The binder covers a patch of short helices, strands and loops on HisH, a subunit of imidazole glycerol phosphate synthase. Charged side chains, small nonpolar ones and exposed backbone share this surface. The binder is a nanobody, with loops CDR1, CDR2 and CDR3 on a supporting framework, and both chains are numbered sequentially. All structures and binding outcomes here are computed, not measured.

Target sequence: MLTVLDYGGGNLKSIVNALNAIGVSFRLTSKPEDILNADRLIFPGQGHFGQVMESLKFQGLAEPLKRRLNEGVPFLGICVGLQVLFDSSEEAPGVQGLGVFKGKNVRFRQGKIPQIGWNQIRTEKSNTLLSNDYFYFVNSFHVVPSDPAVVSATAEYHIPFTAAVEKGNIVATQFHPEKSGKTGQEVLRRWVESFKIEAEK

Starting binder: QVQLQESGGGLVQAGGSLRLSCAASGTISNIRNMGWYRQAPGKEREFVATIYRSGSTVYADSVKGRFTISRDNAKNTVYLQMNSLKPEDTAVYYCAVLEAYPGGYEYWGQGTQVTVSS

A model of the two together, with the target as the first chain:
């Protein structure tokens, strides 16, 4: 069962609409046991790093989620769902993230903040999910991985920054594929279809 | 089962050069990137350099301009040319190969010692 995390802080309408348009069965959950039993996870959302982490801890979701990520559950993180995978953020000094990746989130120092709108990503031609398309961004902070080998796409907003990461079955994007029209819909469809091959084992 | 084996380590004087090689014992069909990491005694393993399938490269700030990563056209071997070596480059150097999503398996070598004397 594809499980969409509902931690109370995100706008779920866009991801729900996108998944319905693809025609995939899914559930919404805020229950730890549903995370522990999920075959696939989406961490949707937008919001403040500290508030999201506080909500995850208050609802008892942080530890089950970290366990499942370490176990290699197919995972798609969107926007704040990318950022919480890292150790920390300048947005919430002293708040620890999930720490699945080493590194931190830092604020943009140039241009209008937040970055809002369509921006082109750069990725390897061989990437199975992404291509050099425009996607919708809305973020003031961006991840800086300690291991840049996890970076699977970049974009520019006065400086180069990380647009996507990939390690094992973890995929996460700073942009919102659920708000990126046909291009974003295609990314979601490819992600949904990629684990059908693994599930058939 | 693919195995990675590093070679080319050793003892060298500061300012000297070494060339590390990493050979895979089989075929890895879905390579996203190949790279090098290092671990000094009492420290955490740290990123050194990676090369993507396209040939694009990324380096740690501490090695930029001194180290060059490259790969054999056969795609079974990755190299690290290390020039202008410093004592702080002393570490065990590990080769890694990361497969692309989905599945994304990680292959690691056993490591090779590089010691830079002052």
């Amino acid at each position: 069962m594809l499980t969409v995390l509902d931690y109370g802080g995100g706008n779920l309408k866009s991801i729900v609409n996108a998944l319905n348009a693809i025609g995939v069965s899914f559930r919404l959950t805020s229950k730890p046991e549903d995370i522990l039993n999920a075959d696939r996870l989406i961490f949707p959302g937008q919001g403040h790093f500290g508030q999201v982490m506080e909500s995850l801890k208050f609802q008892g979701l942080a530890e089950p989620l970290k366990r499942r990520l370490n176990e290699g559950v197919p995972f798609l993180g969107i926007c704040v769902g990318l950022q919480v995978l890292f150790d920390s953020s300048e947005e919430a000094p002293g708040v620890q993230g999930l720490g699945v990746f080493k590194g931190k989130n830092v604020r943009f120092r140039q241009g209008k903040i937040p970055q809002i709108g369509w921006n082109q990503i750069r990725t390897e031609k061989s990437n199975t999910l992404l291509s050099n398309d425009y996607f919708y961004f809305v973020n003031s902070f961006h991840v800086v991985p300690s291991d840049p080998a996890v970076v699977s796409a970049t974009a520019e907003y006065h400086i180069p920054f990380t647009a996507a990461v990939e390690k094992g079955n973890i995929v996460a994007t700073q942009f919102h594929p659920e708000k990126s029209g046909k291009t974003g819909q295609e990314v979601l469809r490819r992600w949904v279809e990629s684990f059908k091959i693994e599930a058939e084992k | 089962q693919v195995q990675l084996q590093e070679s080319g380590g050793g003892l060298v004087q500061a300012g000297g050069s070494l060339r590390l090689s990493c050979a895979a014992s089989g075929t890895i069909s879905n390579i996203r990137n190949m790279g090098w990491y290092r671990q000094a005694p009492g420290k955490e393993r740290e990123f050194v350099a990676t090369i993507y399938r396209s040939g694009s490269t990324v380096y740690a700030d501490s090695v930029k301009g001194r180290f060059t990563i490259s790969r054999d056209n056969a795609k079974n071997t990755v190299y690290l040319q290390m020039n202008s070596l410093k004592p702080e480059d002393t570490a065990v150097y590990y080769c890694a190969v990361l497969e692309a999503y989905p599945g994304g398996y990680e292959y690691w070598g056993q490591g090779t010692q590089v010691t830079v004397s002052s």

Each candidate edits the working design, the best binder so far, and is compared with it.

Problem: Can Y to L at position 52 with R to K at position 53, both in CDR2, be regarded as beneficial for predicted engagement of the target?

Solution: No, the pair is highly detrimental and is dropped. Y52 lay against target E124 and hydrogen-bonded to the backbone of P148 and V151, while R53 only grazed the target. The candidate cannot be placed reliably. Leucine's lack of a hydroxyl may matter, but neither edit is tested alone.

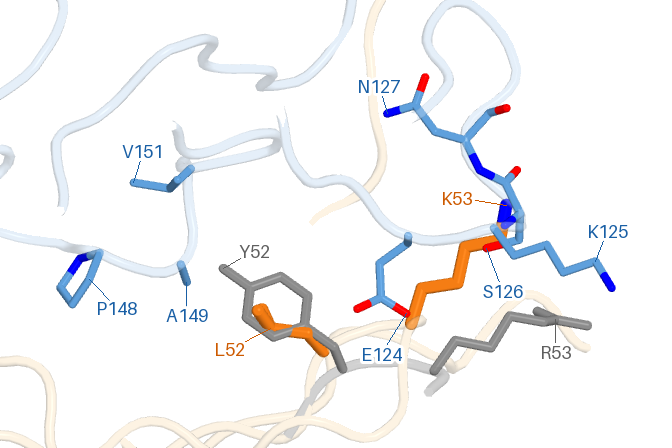
Y to L at 52 and R to K at 53, laid onto the earlier pose near E124, P148 and V151, with old side chains gray, new ones orange and target residues blue. Throughout, dashed lines are the polar contacts of just the one model drawn; the description keeps to bonds found in a majority of the models.

Problem: Sort R to Y at position 53 (CDR2) with L to R at position 98 (CDR3) into one of three predicted bins: stronger binder, weaker binder, or no change.

Solution: Stronger binder, and the new working design. L98 only brushed target A149, whereas R98 forms a salt bridge with target D147. Position 53 stays peripheral, and binder R32 loses its packing against target E166. The new charge pair is a plausible cause, though the edits share the credit.

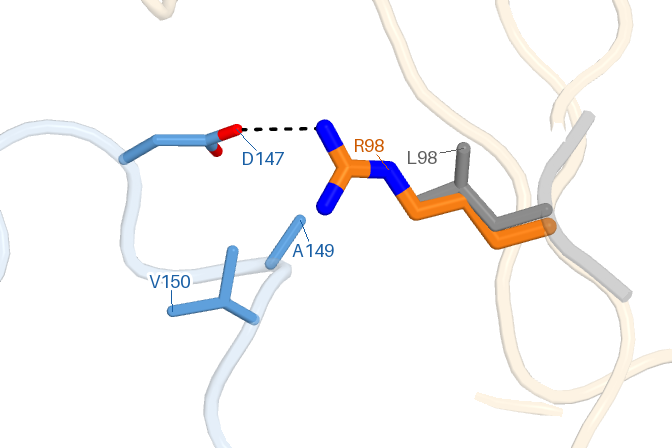
L to R at 98, beside target D147, A149 and V150.

Problem: What happens to predicted affinity when E to I at position 106, in CDR3, is introduced?

Solution: It falls sharply, so E106 stays. The glutamate rested against target K167, and with isoleucine no dependable pose emerges. A negative charge probably suits that lysine better than a hydrocarbon does.

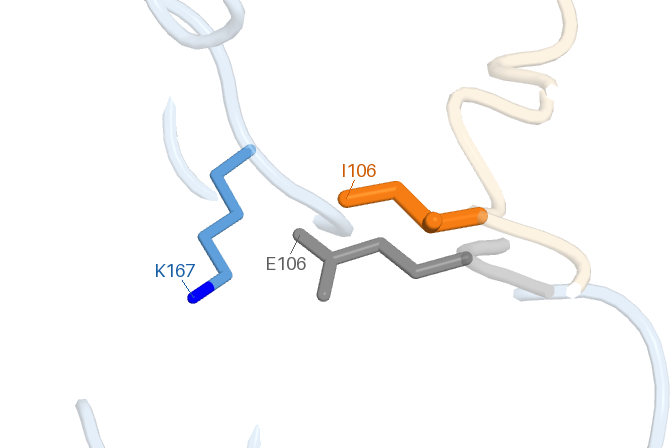
E to I at 106, beside target K167.

Problem: Is E to Y at position 106 beneficial for modelled engagement?

Solution: No, it is highly detrimental and is set aside. Again the model cannot settle on a placement. Tyrosine can hydrogen-bond but is uncharged, which strengthens the inference that target K167 prefers an acidic neighbour.

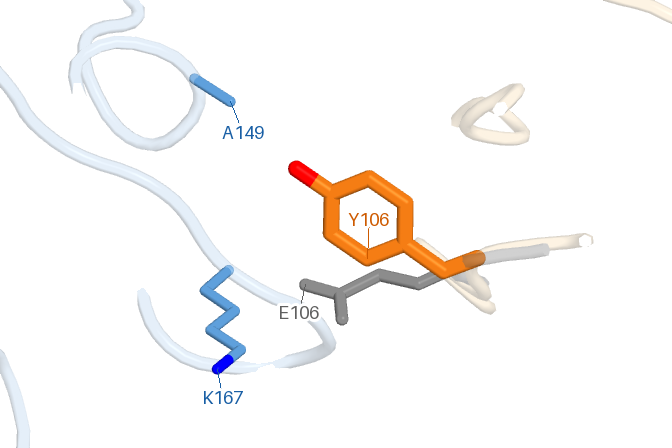
E to Y at 106, near target A149 and K167.

Problem: Where does S to R at position 54, in CDR2, belong: predicted stronger binder, weaker binder, or no change?

Solution: Much weaker binder, so S54 stays. Serine hydrogen-bonded to target E124 through both backbone and side chain. Arginine merely leans on E124, although binder S56 picks up a hydrogen bond there. Close fit seems to matter more here than opposite charge.

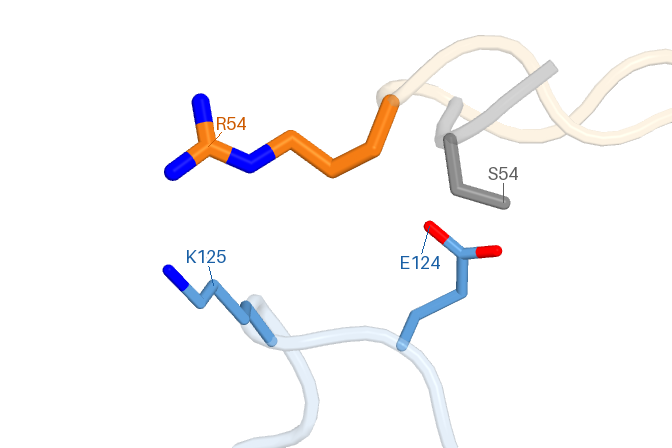
S to R at 54, beside target E124 and K125.

Problem: What happens to computed affinity with V in place of R at position 32, in CDR1?

Solution: It falls steeply, and R32 is kept. Arginine hydrogen-bonded to the backbone of target A149 and E166 and paired with the charge of E166. Valine makes no lasting contact, presumably being too short and nonpolar to reach or satisfy those groups.

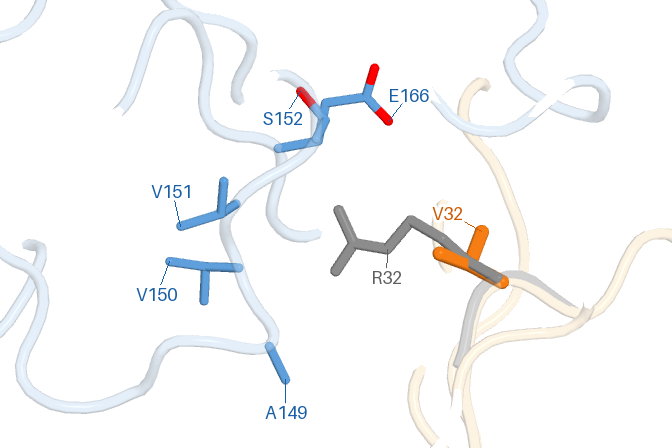
R to V at 32, near target A149, S152 and E166.

Problem: Can Y to L at position 101, in CDR3, be regarded as beneficial for predicted binding?

Solution: No, it is very detrimental and is discarded. Y101 nestled among target L129, E166, N169, V171, W191 and F195 and hydrogen-bonded to S194. Leucine keeps only a backbone hydrogen bond to T128 and packing against E166 and V171. These losses accompany the drop without establishing its cause.

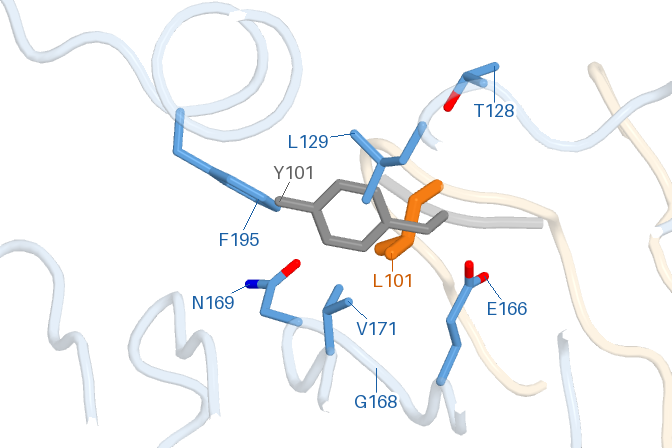
Y to L at 101, among target T128, L129, E166 and V171.

Problem: Sort Y to W at position 52 with R to N at position 98 by predicted effect: stronger, weaker, or no change.

Solution: Much weaker, and neither is kept. W52 touches target E124 and A149 but gives up tyrosine's hydrogen bonds to the target backbone. Short, neutral N98 loses the salt bridge to target D147. Either loss could be responsible.

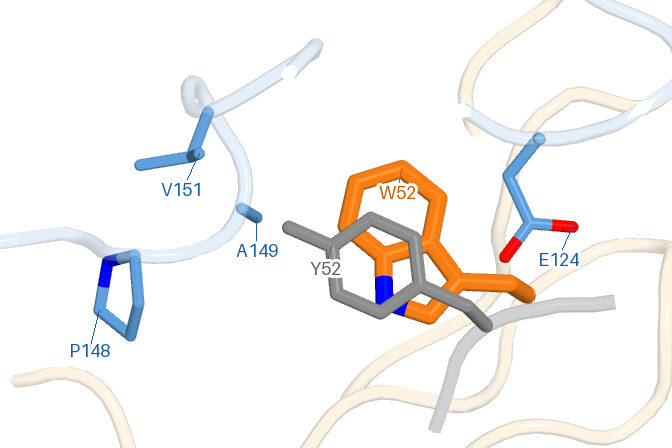
Y to W at 52, near target E124, P148, A149 and V151.

Problem: What happens to predicted affinity with T to Y at position 50 (CDR2) and Y to S at position 101?

Solution: It falls heavily, so the pair is dropped. Y50 extends threonine's contact with target A149 to P148, while S101 only skims the surface. The binder shifts, and its R32 loses its bonds to target A149 and E166. The larger ring at 50 may displace it, but the edits cannot be separated.

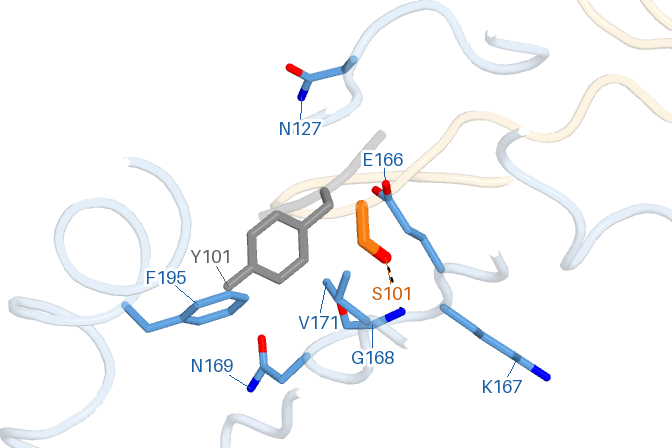
Y to S at 101, near target N127, E166 and G168.

Problem: Is S to W at position 54 with Y to P at position 101 beneficial for computed engagement?

Solution: No, it is severely detrimental and is not adopted. No trustworthy pose results. Tryptophan removes the small hydroxyl that bonded to target E124, and proline lacks the backbone NH that other residues can donate. Either change might disturb its loop.

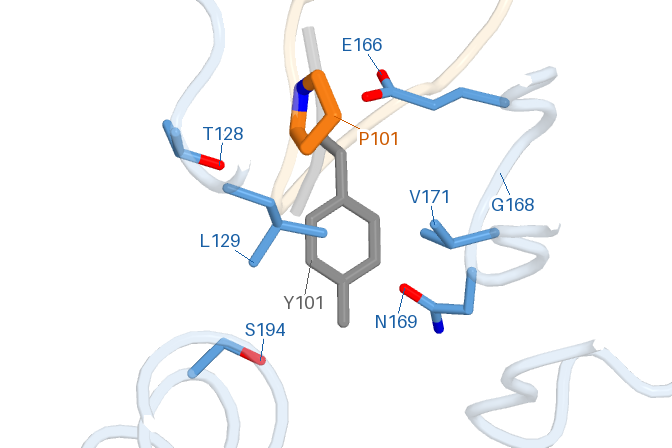
Y to P at 101, laid onto the earlier pose near target T128, E166 and S194.

Problem: Which predicted bin takes T to M at position 50 with Y to K at position 52: stronger, weaker, or no change?

Solution: Much weaker, leaving the working design as it is. M50 reaches target P148 as well as A149, and K52 forms a salt bridge with target E124. However, tyrosine's bonds to the target backbone vanish, as do those from binder S54 to E124. The new charge pair seems a poor trade for that network.

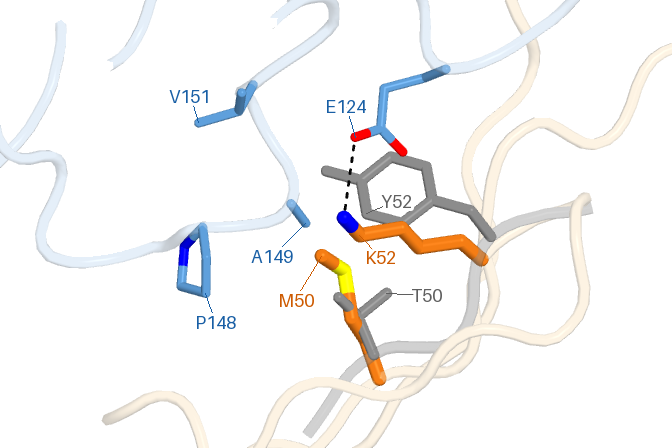
Y to K at 52 and T to M at 50, near target E124, P148 and A149.

Problem: What happens to modelled affinity when Y to N at position 101 is introduced?

Solution: It rises, and this candidate becomes the working design. Asparagine only grazes target T128 and E166, giving up tyrosine's broad contact. Elsewhere, binder I31 gains a backbone hydrogen bond to target S126, and R32 meets target S152 but loses its salt bridge. The contacts do not clearly explain the gain; the loops may simply settle more favorably.

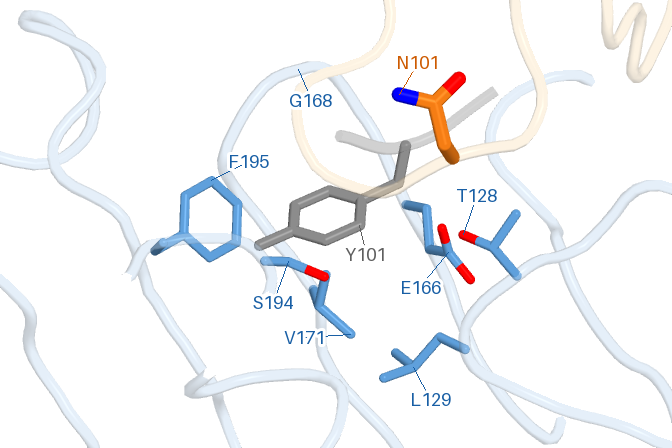
Y to N at 101, near target T128, L129 and E166.

Problem: Can S to I at position 54 with R to K at position 98 be regarded as beneficial for predicted engagement?

Solution: No, it is strongly detrimental, and both are dropped. The complex cannot be modelled with confidence. Isoleucine has no hydroxyl for target E124, and lysine keeps the charge facing target D147 but changes its reach and shape. Their separate effects are unknown.

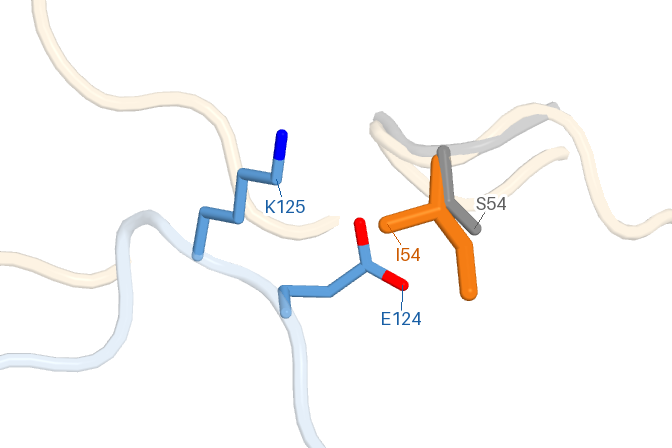
S to I at 54, laid onto the earlier pose beside target E124 and K125.

Problem: Sort Y to N at position 53 with G to Y at position 104 (CDR3): predicted stronger binder, weaker binder, or no change?

Solution: Much weaker binder, so neither is retained. Position 53 loses a backbone hydrogen bond to target E124. Y104, like the glycine, hardly meets target G168, but neighbouring binder G103 loses its backbone bond to that residue. Small gains at binder R32 and N101 apparently do not compensate.

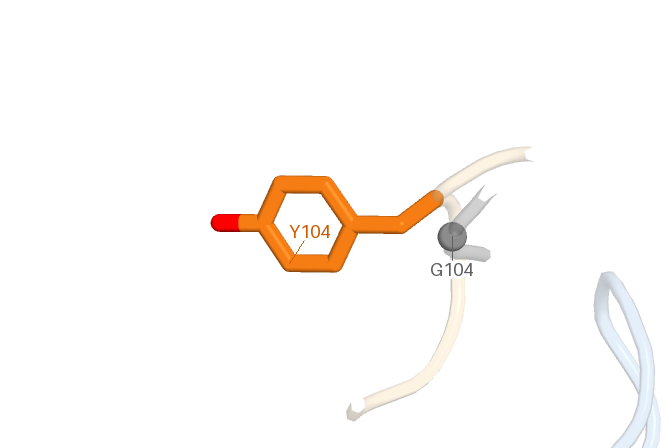
G to Y at 104, with no target residue close enough to be drawn.

Problem: What happens to predicted affinity with N to F at position 33 (CDR1) and Y to F at position 53?

Solution: It drops sharply, and the pair is rejected. No credible pose is found. N33 sat against target A149 and hydrogen-bonded to its backbone, which a phenyl ring cannot do. Y53 bonded through its own backbone, so position 33 is the likelier, though unproven, cause.

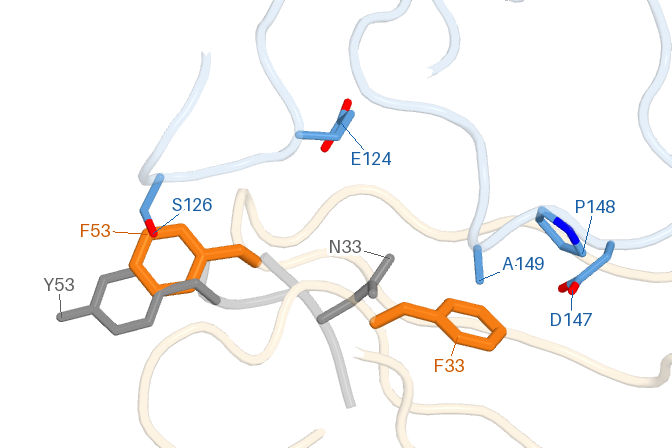
N to F at 33 and Y to F at 53, near target E124, S126 and A149.

Problem: Is G to A at position 103, in CDR3, beneficial for modelled binding?

Solution: No, it is highly detrimental, so G103 stays. Glycine bonded backbone to backbone with target G168, and alanine leaves the placement uncertain. Even a methyl group may crowd this approach or restrict the loop's shape.

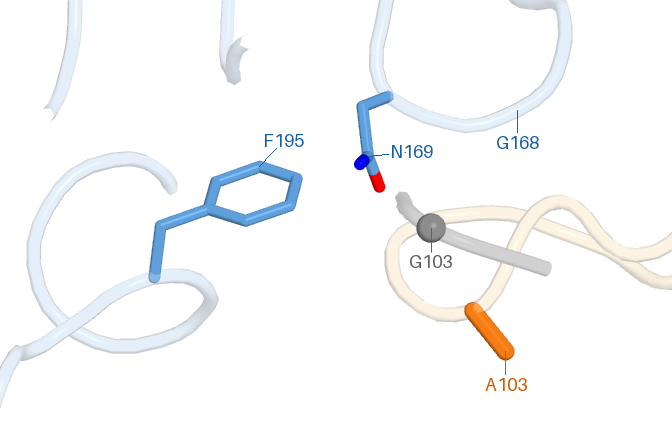
G to A at 103, laid onto the earlier pose near target G168, N169 and F195.

The best design carries R to Y at position 53, L to R at position 98 and Y to N at position 101. It has a confidently modelled interface and is predicted to bind far better than the start.

Final binder: QVQLQESGGGLVQAGGSLRLSCAASGTISNIRNMGWYRQAPGKEREFVATIYYSGSTVYADSVKGRFTISRDNAKNTVYLQMNSLKPEDTAVYYCAVREANPGGYEYWGQGTQVTVSS

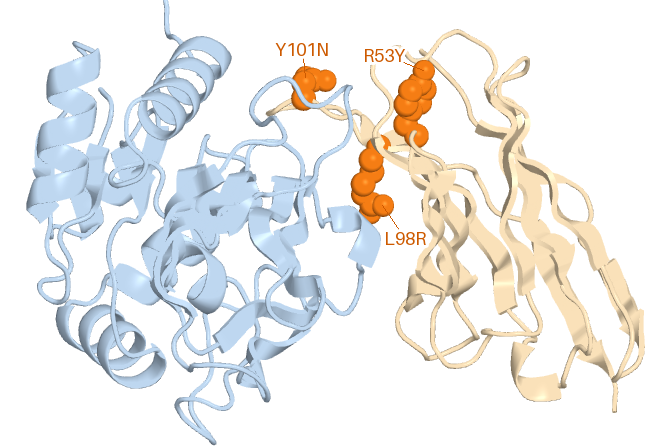
The whole final complex, with the target pale blue, the binder pale orange and side chains that differ from the start as orange spheres.

The predictions favor a binder that hydrogen-bonds to this target's exposed backbone, using R32, N33 and Y52 around target P148, A149, V151 and E166. They also favor small, polar S54 at target E124, glycine at 103 against target G168, and matched charges: R98 for target D147 and E106 for target K167. At 101, asparagine beats tyrosine while leucine does much worse, so size alone is no guide. In the final model, binder P102 covers target L129, S194 and F195, and framework Y37, E44 and F47 meet target D147, K102 and P148 respectively, though none of these was edited.

The predictions argue against bulk at 54 or 103, removing the charge at 32 or 106, and trading well-placed hydrogen bonds for extra packing or a new charge pair.